The target was a bacterial winged helix-turn-helix domain-containing protein.

Target sequence: MMERKPPIVTGQCAEVLSLIRQHQPILSFVLTAEHAIPEAAARVHNLRAKGYNIVTTIHQTVVFRGVERHNVASYSLDTPAWPRPGFFESDREDANG

Starting antibody Fv, numbered sequentially along each chain: VH: QVQLVQSGAEVKKPGASVKVSCKASGYTFTDHYINWMRQAPGQGLEWMGWIDPEDGKTTYADKFQGRVTFTLDTSISTAYMELSRLRSDDTAVYYCARLDEYSIAKTYEKWGQGTLVTVSS VL: DVVMTQSPLSLPVTLGQPASISCRSSQSLVDSKGLNNLHWYLQKPGQSPQLLIYLASKLDWGVPDRFSGSGSGTDFTLKISRVEAEDVGVYYCMQHDNGRTTFGQGTKLEIK

Modelled complex:
């Protein structure tokens, strides 16, 4: 494949990806509580399976609108956002060992 | 699709007041603070304060305390900044910007287009 | 109040050459979680400011990788590896802490 492009995503996966881009590192509970994506972690898993470089970070304490929350995950796209390092490594192992 | 659209340019005389609007769309208006900044010609950005659209709570930078008032009309997702007793050195572009409460990083990723307020005799 | 000091305030650069902008804060910007709460904005001529770099070193979505940020605590640097014409404008460092925002004075980058 001479040109590699991010796959098209739809539905809640597209919504999650858009929210990460807008708010990264985005608080995980924003996806479930504010945007009604109850299986947000599954959507993130699906996006990773498509090669998106989403990093999950656990924060001991965050402040959301003046209220402390504890043990909160955030999601961000790391560089490069797509493909994540190693996503295509099996294709290269055959050619050069 | 997040947008902050501000009211048009204004020309005022010293001693008057100005009220700039900032209409928000594309997100839940009450989830994010609206901040106001200004920039005099050829000068840097200056933070004026914020309003919480959920409860109307405000914070004003010390320089503007007593002259600036932030208000809301939540039925139309609009924030207002009113600056009173205008002086010629209040000539500036005034910006609204959304503080991102959904993020670990408290940044201004969405700004209004700016409103030029000119104060002259 | 947190004071943000940038240098230089004026930065003429030849196209294709690197540029470096310094920002110093009067207080440490590292929080109890180890994050550096320092952000960089670019205001192009006639435009609203736009976010470039958040948390000292992370590029905002869509920002070219010729931009980079580094530093910790009180001393931070923005670098452009190869300046392009579209990079002209004023660069600001910014912090937001305890409900208050402070910008640096700005660094005007221009092509000489």
């Amino acid at each position: 494949m001479m040109e590699r492009k991010p796959p098209i995503v739809t539905g809640q996966c597209a919504e999650v990806l858009s929210l990460i881009r807008q708010h990264q590192p985005i608080l995980s509970f924003v996806l479930t509580a504010e945007h009604a994506i109850p299986e947000a972690a599954a959507r993130v898993h699906n996006l990773r399976a498509k090669g998106y470089n989403i990093v999950t970070t656990i924060h001991q304490t965050v402040v959301f609108r003046g209220v402390e929350r504890h043990n909160v995950a955030s999601y961000s796209l790391d560089t490069p956002a797509w493909p994540r390092p190693g996503f295509f490594e099996s294709d290269r192992e055959d050619a050069n060992g | 699709q997040v947008q902050l659209v501000q009211s048009g340019a204004e020309v005022k005389k010293p001693g008057a007041s100005v009220k700039v609007s900032c209409k928000a769309s594309g997100y839940t208006f009450t989830d994010h603070y609206i901040n106001w900044m200004r920039q005099a010609p050829g000068q840097g950005l200056e933070w004026m304060g914020w309003i919480d659209p959920e409860d109307g709570k405000t914070t004003y930078a010390d320089k503007f305390q007593g002259r600036v008032t932030f208000t809301l009309d939540t039925s139309i997702s609009t924030a207002y900044m009113e600056l009173s007793r205008l002086r010629s050195d209040d000539t500036a572009v005034y910006y609204c910007a959304r503080l991102d409460e959904y993020s670990i990083a408290k940044t201004y990723e969405k700004w209004g287009q700016g409103t030029l307020v000119t104060v002259s005799s | 109040d947190v004071v943000m000091t940038q240098s230089p305030l004026s930065l003429p650069v030849t196209l294709g050459q690197p540029a470096s902008i310094s920002c110093r804060s009067s207080q440490s910007l590292v929080d109890s979680k180890g994050l550096n709460n320092l952000h960089w904005y670019l205001q192009k001529p006639g435009q609203s400011p736009q976010l470039l770099i958040y948390l000292a070193s992370k590029l905002d979505w869509g920002v070219p990788d010729r931009f980079s940020g580094s530093g910790s605590g009180t001393d931070f640097t923005l670098k452009i590896s190869r300046v392009e014409a579209e990079d002209v404008g004023v660069y600001y460092c910014m912090q937001h802490d305890n409900g208050r925002t402070t910008f640096g004075q700005g660094t005007k980058l221009e092509i000489k």

All structures and binding outcomes described here were computed, and none came from an assay.

The first variant, VH p.Ile104Gln with VL p.Trp61Asp, was predicted to be strongly deleterious. VH Ile104 had nestled among target Pro25, Leu27, His59, Val62 and Ser74, while VL Trp61 had covered target Arg21, Leu77 and Ala81. No reliable complex emerged, probably because polar groups suited these largely nonpolar contacts poorly, though neither swap could be blamed alone.

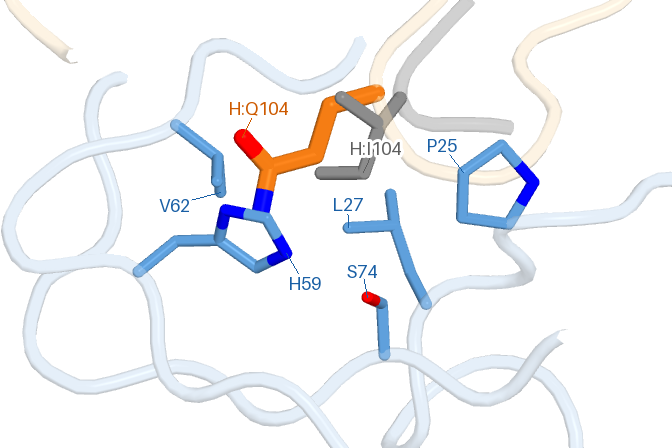
VH p.Ile104Gln is overlaid on the earlier pose, with the old side chain gray, the new one orange and target Pro25, Leu27 and His59 blue. Here and below, any dashes link polar atoms that lie close in one sampled model; a bond that most other predictions lack is treated as absent in the text.

Pairing VH p.Ala105Pro with VL p.Lys33Asn was also predicted to be highly deleterious. The alanine had only grazed target Pro25, and the lysine had hydrogen-bonded to the backbone of target Thr61. The variant could not be placed with confidence, perhaps because proline distorted CDR-H3.

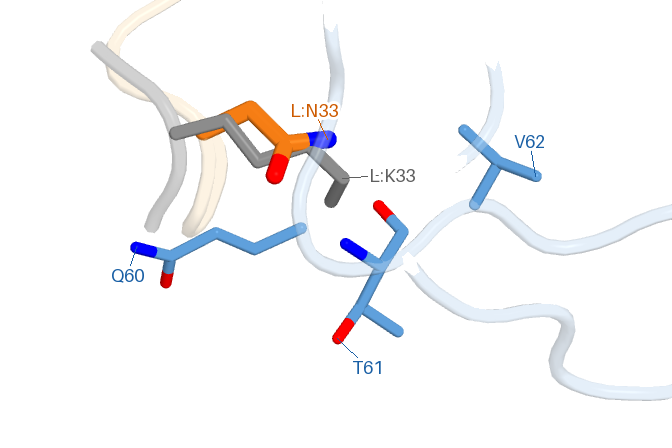
VL p.Lys33Asn is superimposed on the earlier pose beside target Gln60, Thr61 and Val62.

For VH p.Asp100Pro with VH p.Ser103Ala, the prediction was severely deleterious. The aspartate had hydrogen-bonded to target His23, and the serine to the target backbone at His23, Gln24 and Pro25. Neither new side chain could make such bonds, which may explain why the binding mode became uncertain.

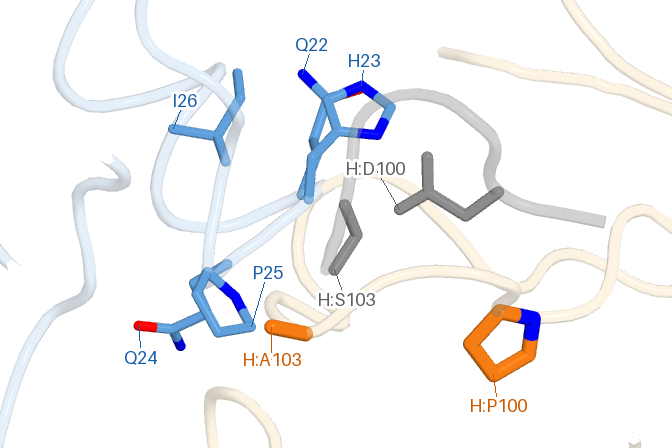
VH p.Asp100Pro and p.Ser103Ala are laid onto the earlier pose near target His23, Gln24 and Pro25.

On its own, VH p.Asp100Arg was predicted to be strongly deleterious. No dependable pose remained, suggesting that a long, positive side chain could not replace the short carboxylate against target His23.

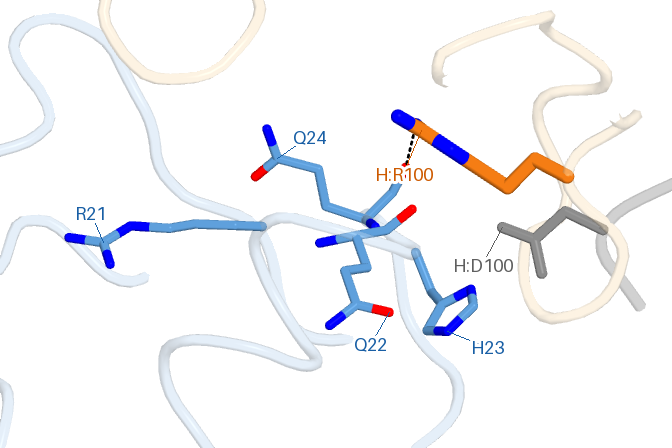
VH p.Asp100Arg is shown with target Arg21 through Gln24.

VH p.Glu109Arg was predicted to be strongly beneficial. At the base of CDR-H3, glutamate had scarcely reached target Gln22 and His23. Arginine lay against both and hydrogen-bonded to the backbone of target Gln22 and Gln24. Carbonyls near a helix end are often free to accept hydrogen bonds, which probably favored guanidinium over carboxylate. Packing was lost between VH Glu54 and target Arg65, and between VH Ile104 and target Val62, but this variant became the working design.

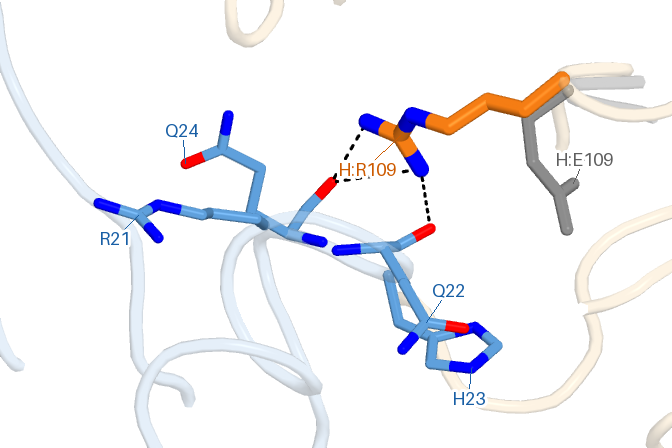
VH p.Glu109Arg appears beside target Gln22, His23 and Gln24.

On that background, VH p.Ser103Arg was predicted to be highly deleterious. The serine's small hydroxyl had bonded to the target backbone from His23 to Pro25. Arginine gave no trustworthy complex, plausibly because it was too bulky for so close an approach.

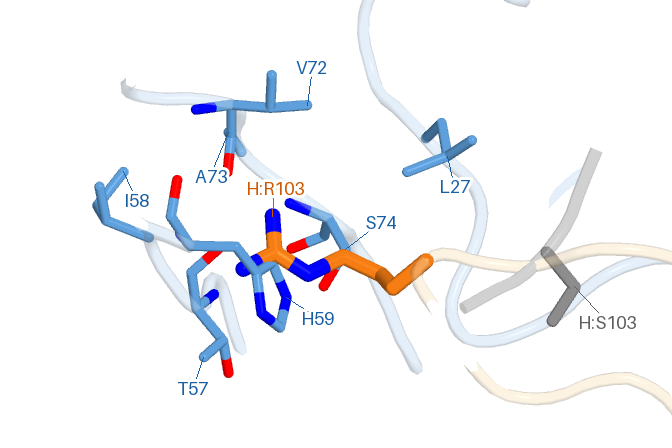
VH p.Ser103Arg is overlaid on the earlier pose with target Leu27, Thr57, His59 and Ser74.

The prediction for VH p.Tyr102Leu was strongly deleterious. Leucine preserved the main-chain hydrogen bond to target Leu27 and the packing against target His23 and Val30, but exchanged contact with target Glu34 for Phe64. The longer aromatic side chain apparently covered this helical surface better.

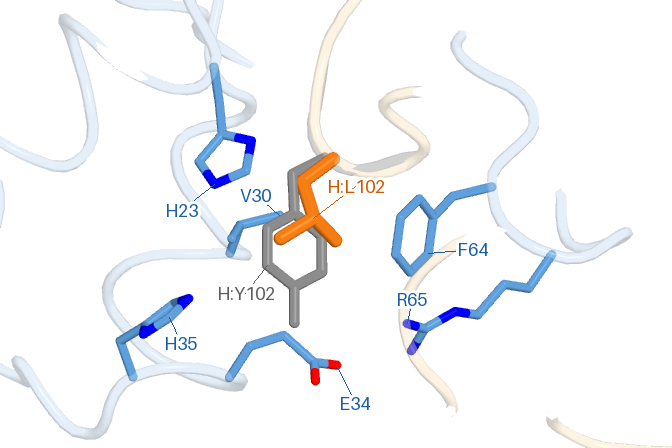
VH p.Tyr102Leu is drawn among target His23, Val30, Glu34 and Phe64.

Together, VL p.Lys33Asn and VL p.Tyr54Val were predicted to be beneficial. In CDR-L1, asparagine retained the contact that lysine by then made with target His59 and added hydrogen bonds to the backbone of target Gln60 and Thr61. The framework valine largely gave up tyrosine's packing against target Gln24 and Pro25. Elsewhere, VL Lys58 settled against target Gln24 and Ser76, VH Tyr102 reached target His35, and VH Ser103 lost its bond to target Gln24. The short amide may have suited the exposed backbone, although the contributions were not separated. Both swaps entered the working design.

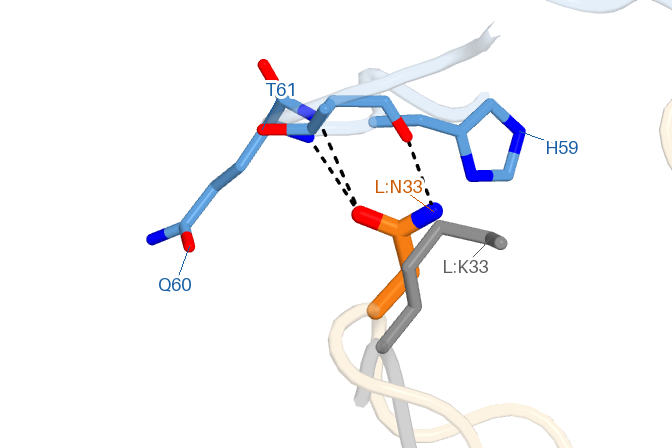
VL p.Lys33Asn is shown next to target His59, Gln60 and Thr61.

Combining VH p.Tyr102Leu with VL p.Leu55Ile was predicted to be severely deleterious. VH Leu102 lacked the tyrosine's contacts with target Glu34 and His35, and the CDR-L2 isoleucine only brushed target Pro25, where leucine had rested. Given its earlier result alone, the VH swap could have accounted for much of the loss.

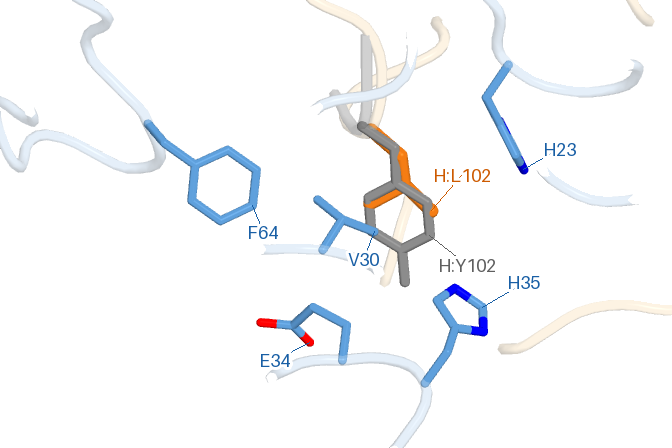
VH p.Tyr102Leu appears with target His23, Val30, Glu34 and His35.

The adjacent swaps VH p.Tyr102Phe and VH p.Ser103Phe were predicted to be strongly deleterious. The tyrosine lost only its hydroxyl, whereas a large ring replaced the serine that had bonded to the backbone of target His23 and Pro25. No convincing complex formed. Crowding at VH position 103 seemed the likelier cause, but neither swap was tested alone.

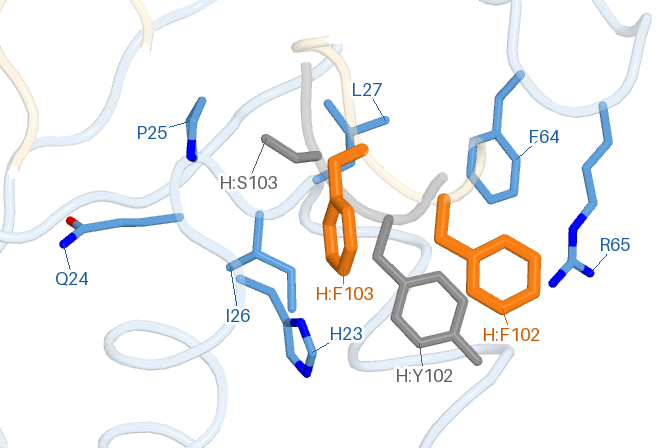
VH p.Tyr102Phe and p.Ser103Phe are shown with target His23 through Leu27, Phe64 and Arg65.

A variant carrying VH p.Tyr102Ala and the reversion VL p.Asn33Lys was predicted to be highly deleterious. Alanine kept the main-chain bond to target Leu27 but fell short of target Glu34 and His35. Lysine forfeited the bonds to target Gln60 and Thr61, and VL Lys58 left target Ser76. Both sites lost contacts, so both may have contributed.

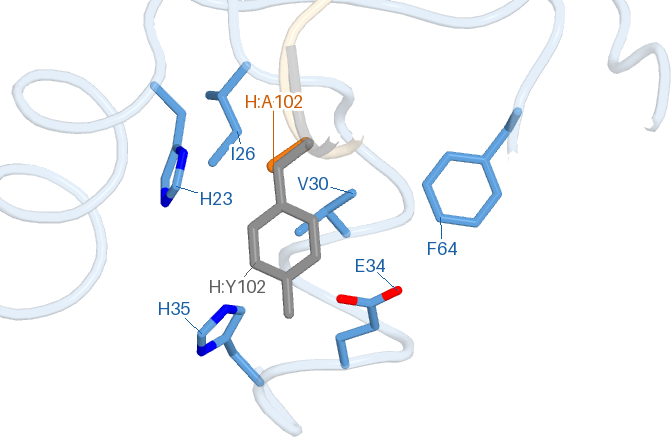
VH p.Tyr102Ala is drawn with target His23, Val30, Glu34 and His35.

VH p.Glu101Met with VH p.Ile104Val was predicted to be beneficial. Methionine, like the glutamate before it, only skimmed target Leu27 and Phe64, though it also grazed target Arg65. Valine kept the main-chain bond to target Pro25 and the packing against target Pro25, Leu27 and His59, missing only target Val62, which isoleucine had by then regained. In CDR-H2, VH Asp52 and Glu54 gained salt bridges to target Arg65, while VH Asp31 lost its own. Removing a charge beside nonpolar residues may have helped, as may the rearrangement around that arginine, but the swaps' direct contacts did not explain the gain. Both were carried into the working design.

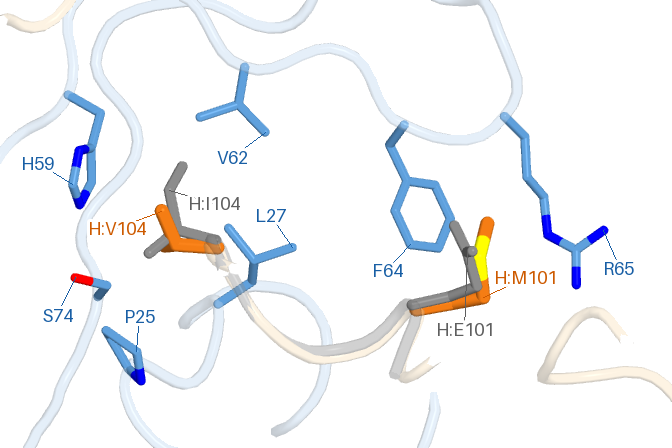
VH p.Ile104Val and p.Glu101Met appear with target Pro25, Leu27, His59, Phe64 and Arg65.

For VH p.Asp100Gln with VH p.Val104Thr, the prediction was severely deleterious. Glutamine removed the charge beside target His23, and threonine, although shaped like valine, brought a hydroxyl to the nonpolar patch at target Pro25 and Leu27. Either could explain why the pose became unreliable.

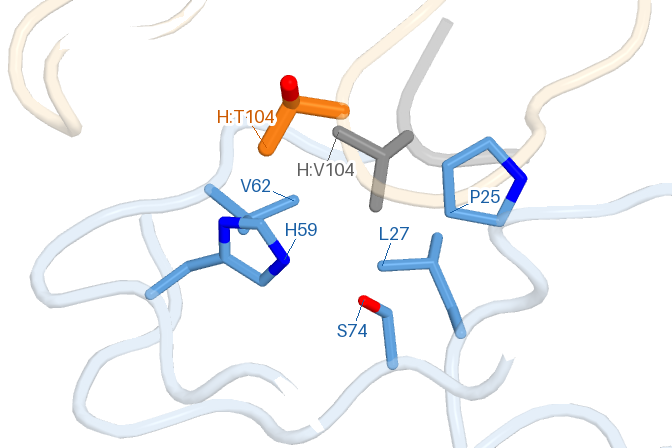
VH p.Val104Thr is laid onto the earlier pose among target Pro25, Leu27 and His59.

Tried on this working design, VH p.Ser103Arg was predicted to be strongly deleterious. Without the serine's bonds to the backbone of target His23 and Pro25, the complex was again poorly defined, supporting the inference that this site needed a small hydrogen-bond donor.

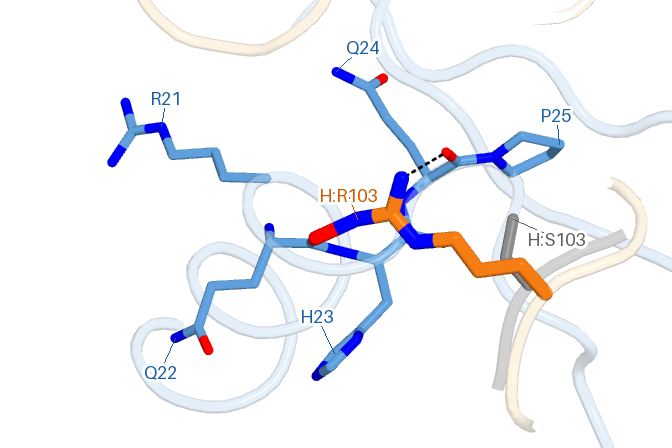
VH p.Ser103Arg is shown beside target Arg21 through Pro25.

The pair VH p.Arg98His and VH p.Tyr102Arg was predicted to be deleterious. The histidine lost only a marginal contact with target His23. VH Arg102 kept the packing against target His23 and Val30 and the hydrogen bonds to target Leu27 and His35, and formed a salt bridge with target Glu34. Its reach may explain why the penalty was milder than with leucine or alanine, yet it lacked the ring's packing against target Glu34 and His35.

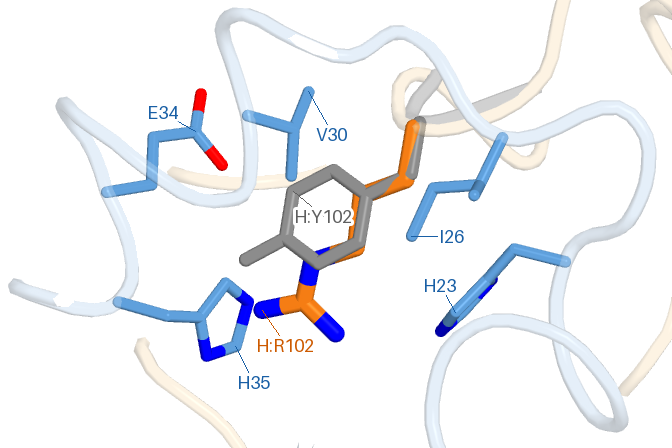
VH p.Tyr102Arg is drawn among target His23, Val30, Glu34 and His35.

Combining VH p.Val104Pro with VH p.Arg109Leu was predicted to be highly deleterious. Proline still filled the nonpolar patch but, having no amide hydrogen, lost the main-chain bond to target Pro25. Leucine could not reproduce arginine's bonds to target Gln22 and Gln24. Target Arg65 also lost its backbone hydrogen bonds with VH Thr30 and Asp31 and its salt bridge with VH Asp52. A few new contacts, including a salt bridge from VH Asp31 to that arginine, apparently did not compensate.

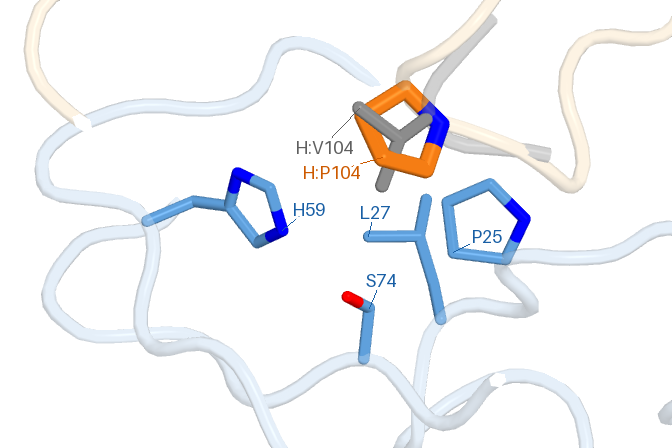
VH p.Val104Pro appears with target Pro25, Leu27, His59 and Ser74.

The best design overall carried VH p.Glu101Met, p.Ile104Val and p.Glu109Arg with VL p.Lys33Asn and p.Tyr54Val. Together these swaps were predicted to be strongly beneficial relative to the start, and the interface was modelled with confidence.

Final sequences: VH: QVQLVQSGAEVKKPGASVKVSCKASGYTFTDHYINWMRQAPGQGLEWMGWIDPEDGKTTYADKFQGRVTFTLDTSISTAYMELSRLRSDDTAVYYCARLDMYSVAKTYRKWGQGTLVTVSS VL: DVVMTQSPLSLPVTLGQPASISCRSSQSLVDSNGLNNLHWYLQKPGQSPQLLIVLASKLDWGVPDRFSGSGSGTDFTLKISRVEAEDVGVYYCMQHDNGRTTFGQGTKLEIK

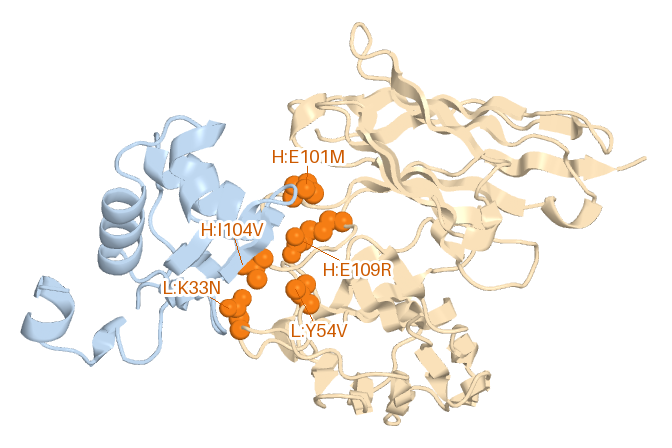
The whole final complex shows the target in pale blue and the binder in pale orange, with side chains that differ from the start as orange spheres.

The predictions favored a binder whose CDR-H3 followed the target backbone from Gln22 to Leu27. That meant a short carboxylate at VH Asp100 against target His23, a long aromatic side chain at VH Tyr102 reaching target Glu34 and His35, and a small hydroxyl at VH Ser103. VH position 104 suited a branched nonpolar residue with a free backbone amide, valine or isoleucine, while VH Arg109 supplied donors for the target's carbonyls.

Around that core, the favored design set acidic VH Asp52 and Glu54 against target Arg65, the amide of VL Asn33 against the backbone of target Gln60 and Thr61, VL Leu55 on target Pro25, and VL Trp61 over target Arg21, Leu77 and Ala81. The predictions argued against bulk at VH position 103, shorter side chains at VH position 102 and replacement of VH Asp100. On the weaker evidence of paired swaps, they also disfavored polar groups at VH position 104 and prolines within CDR-H3.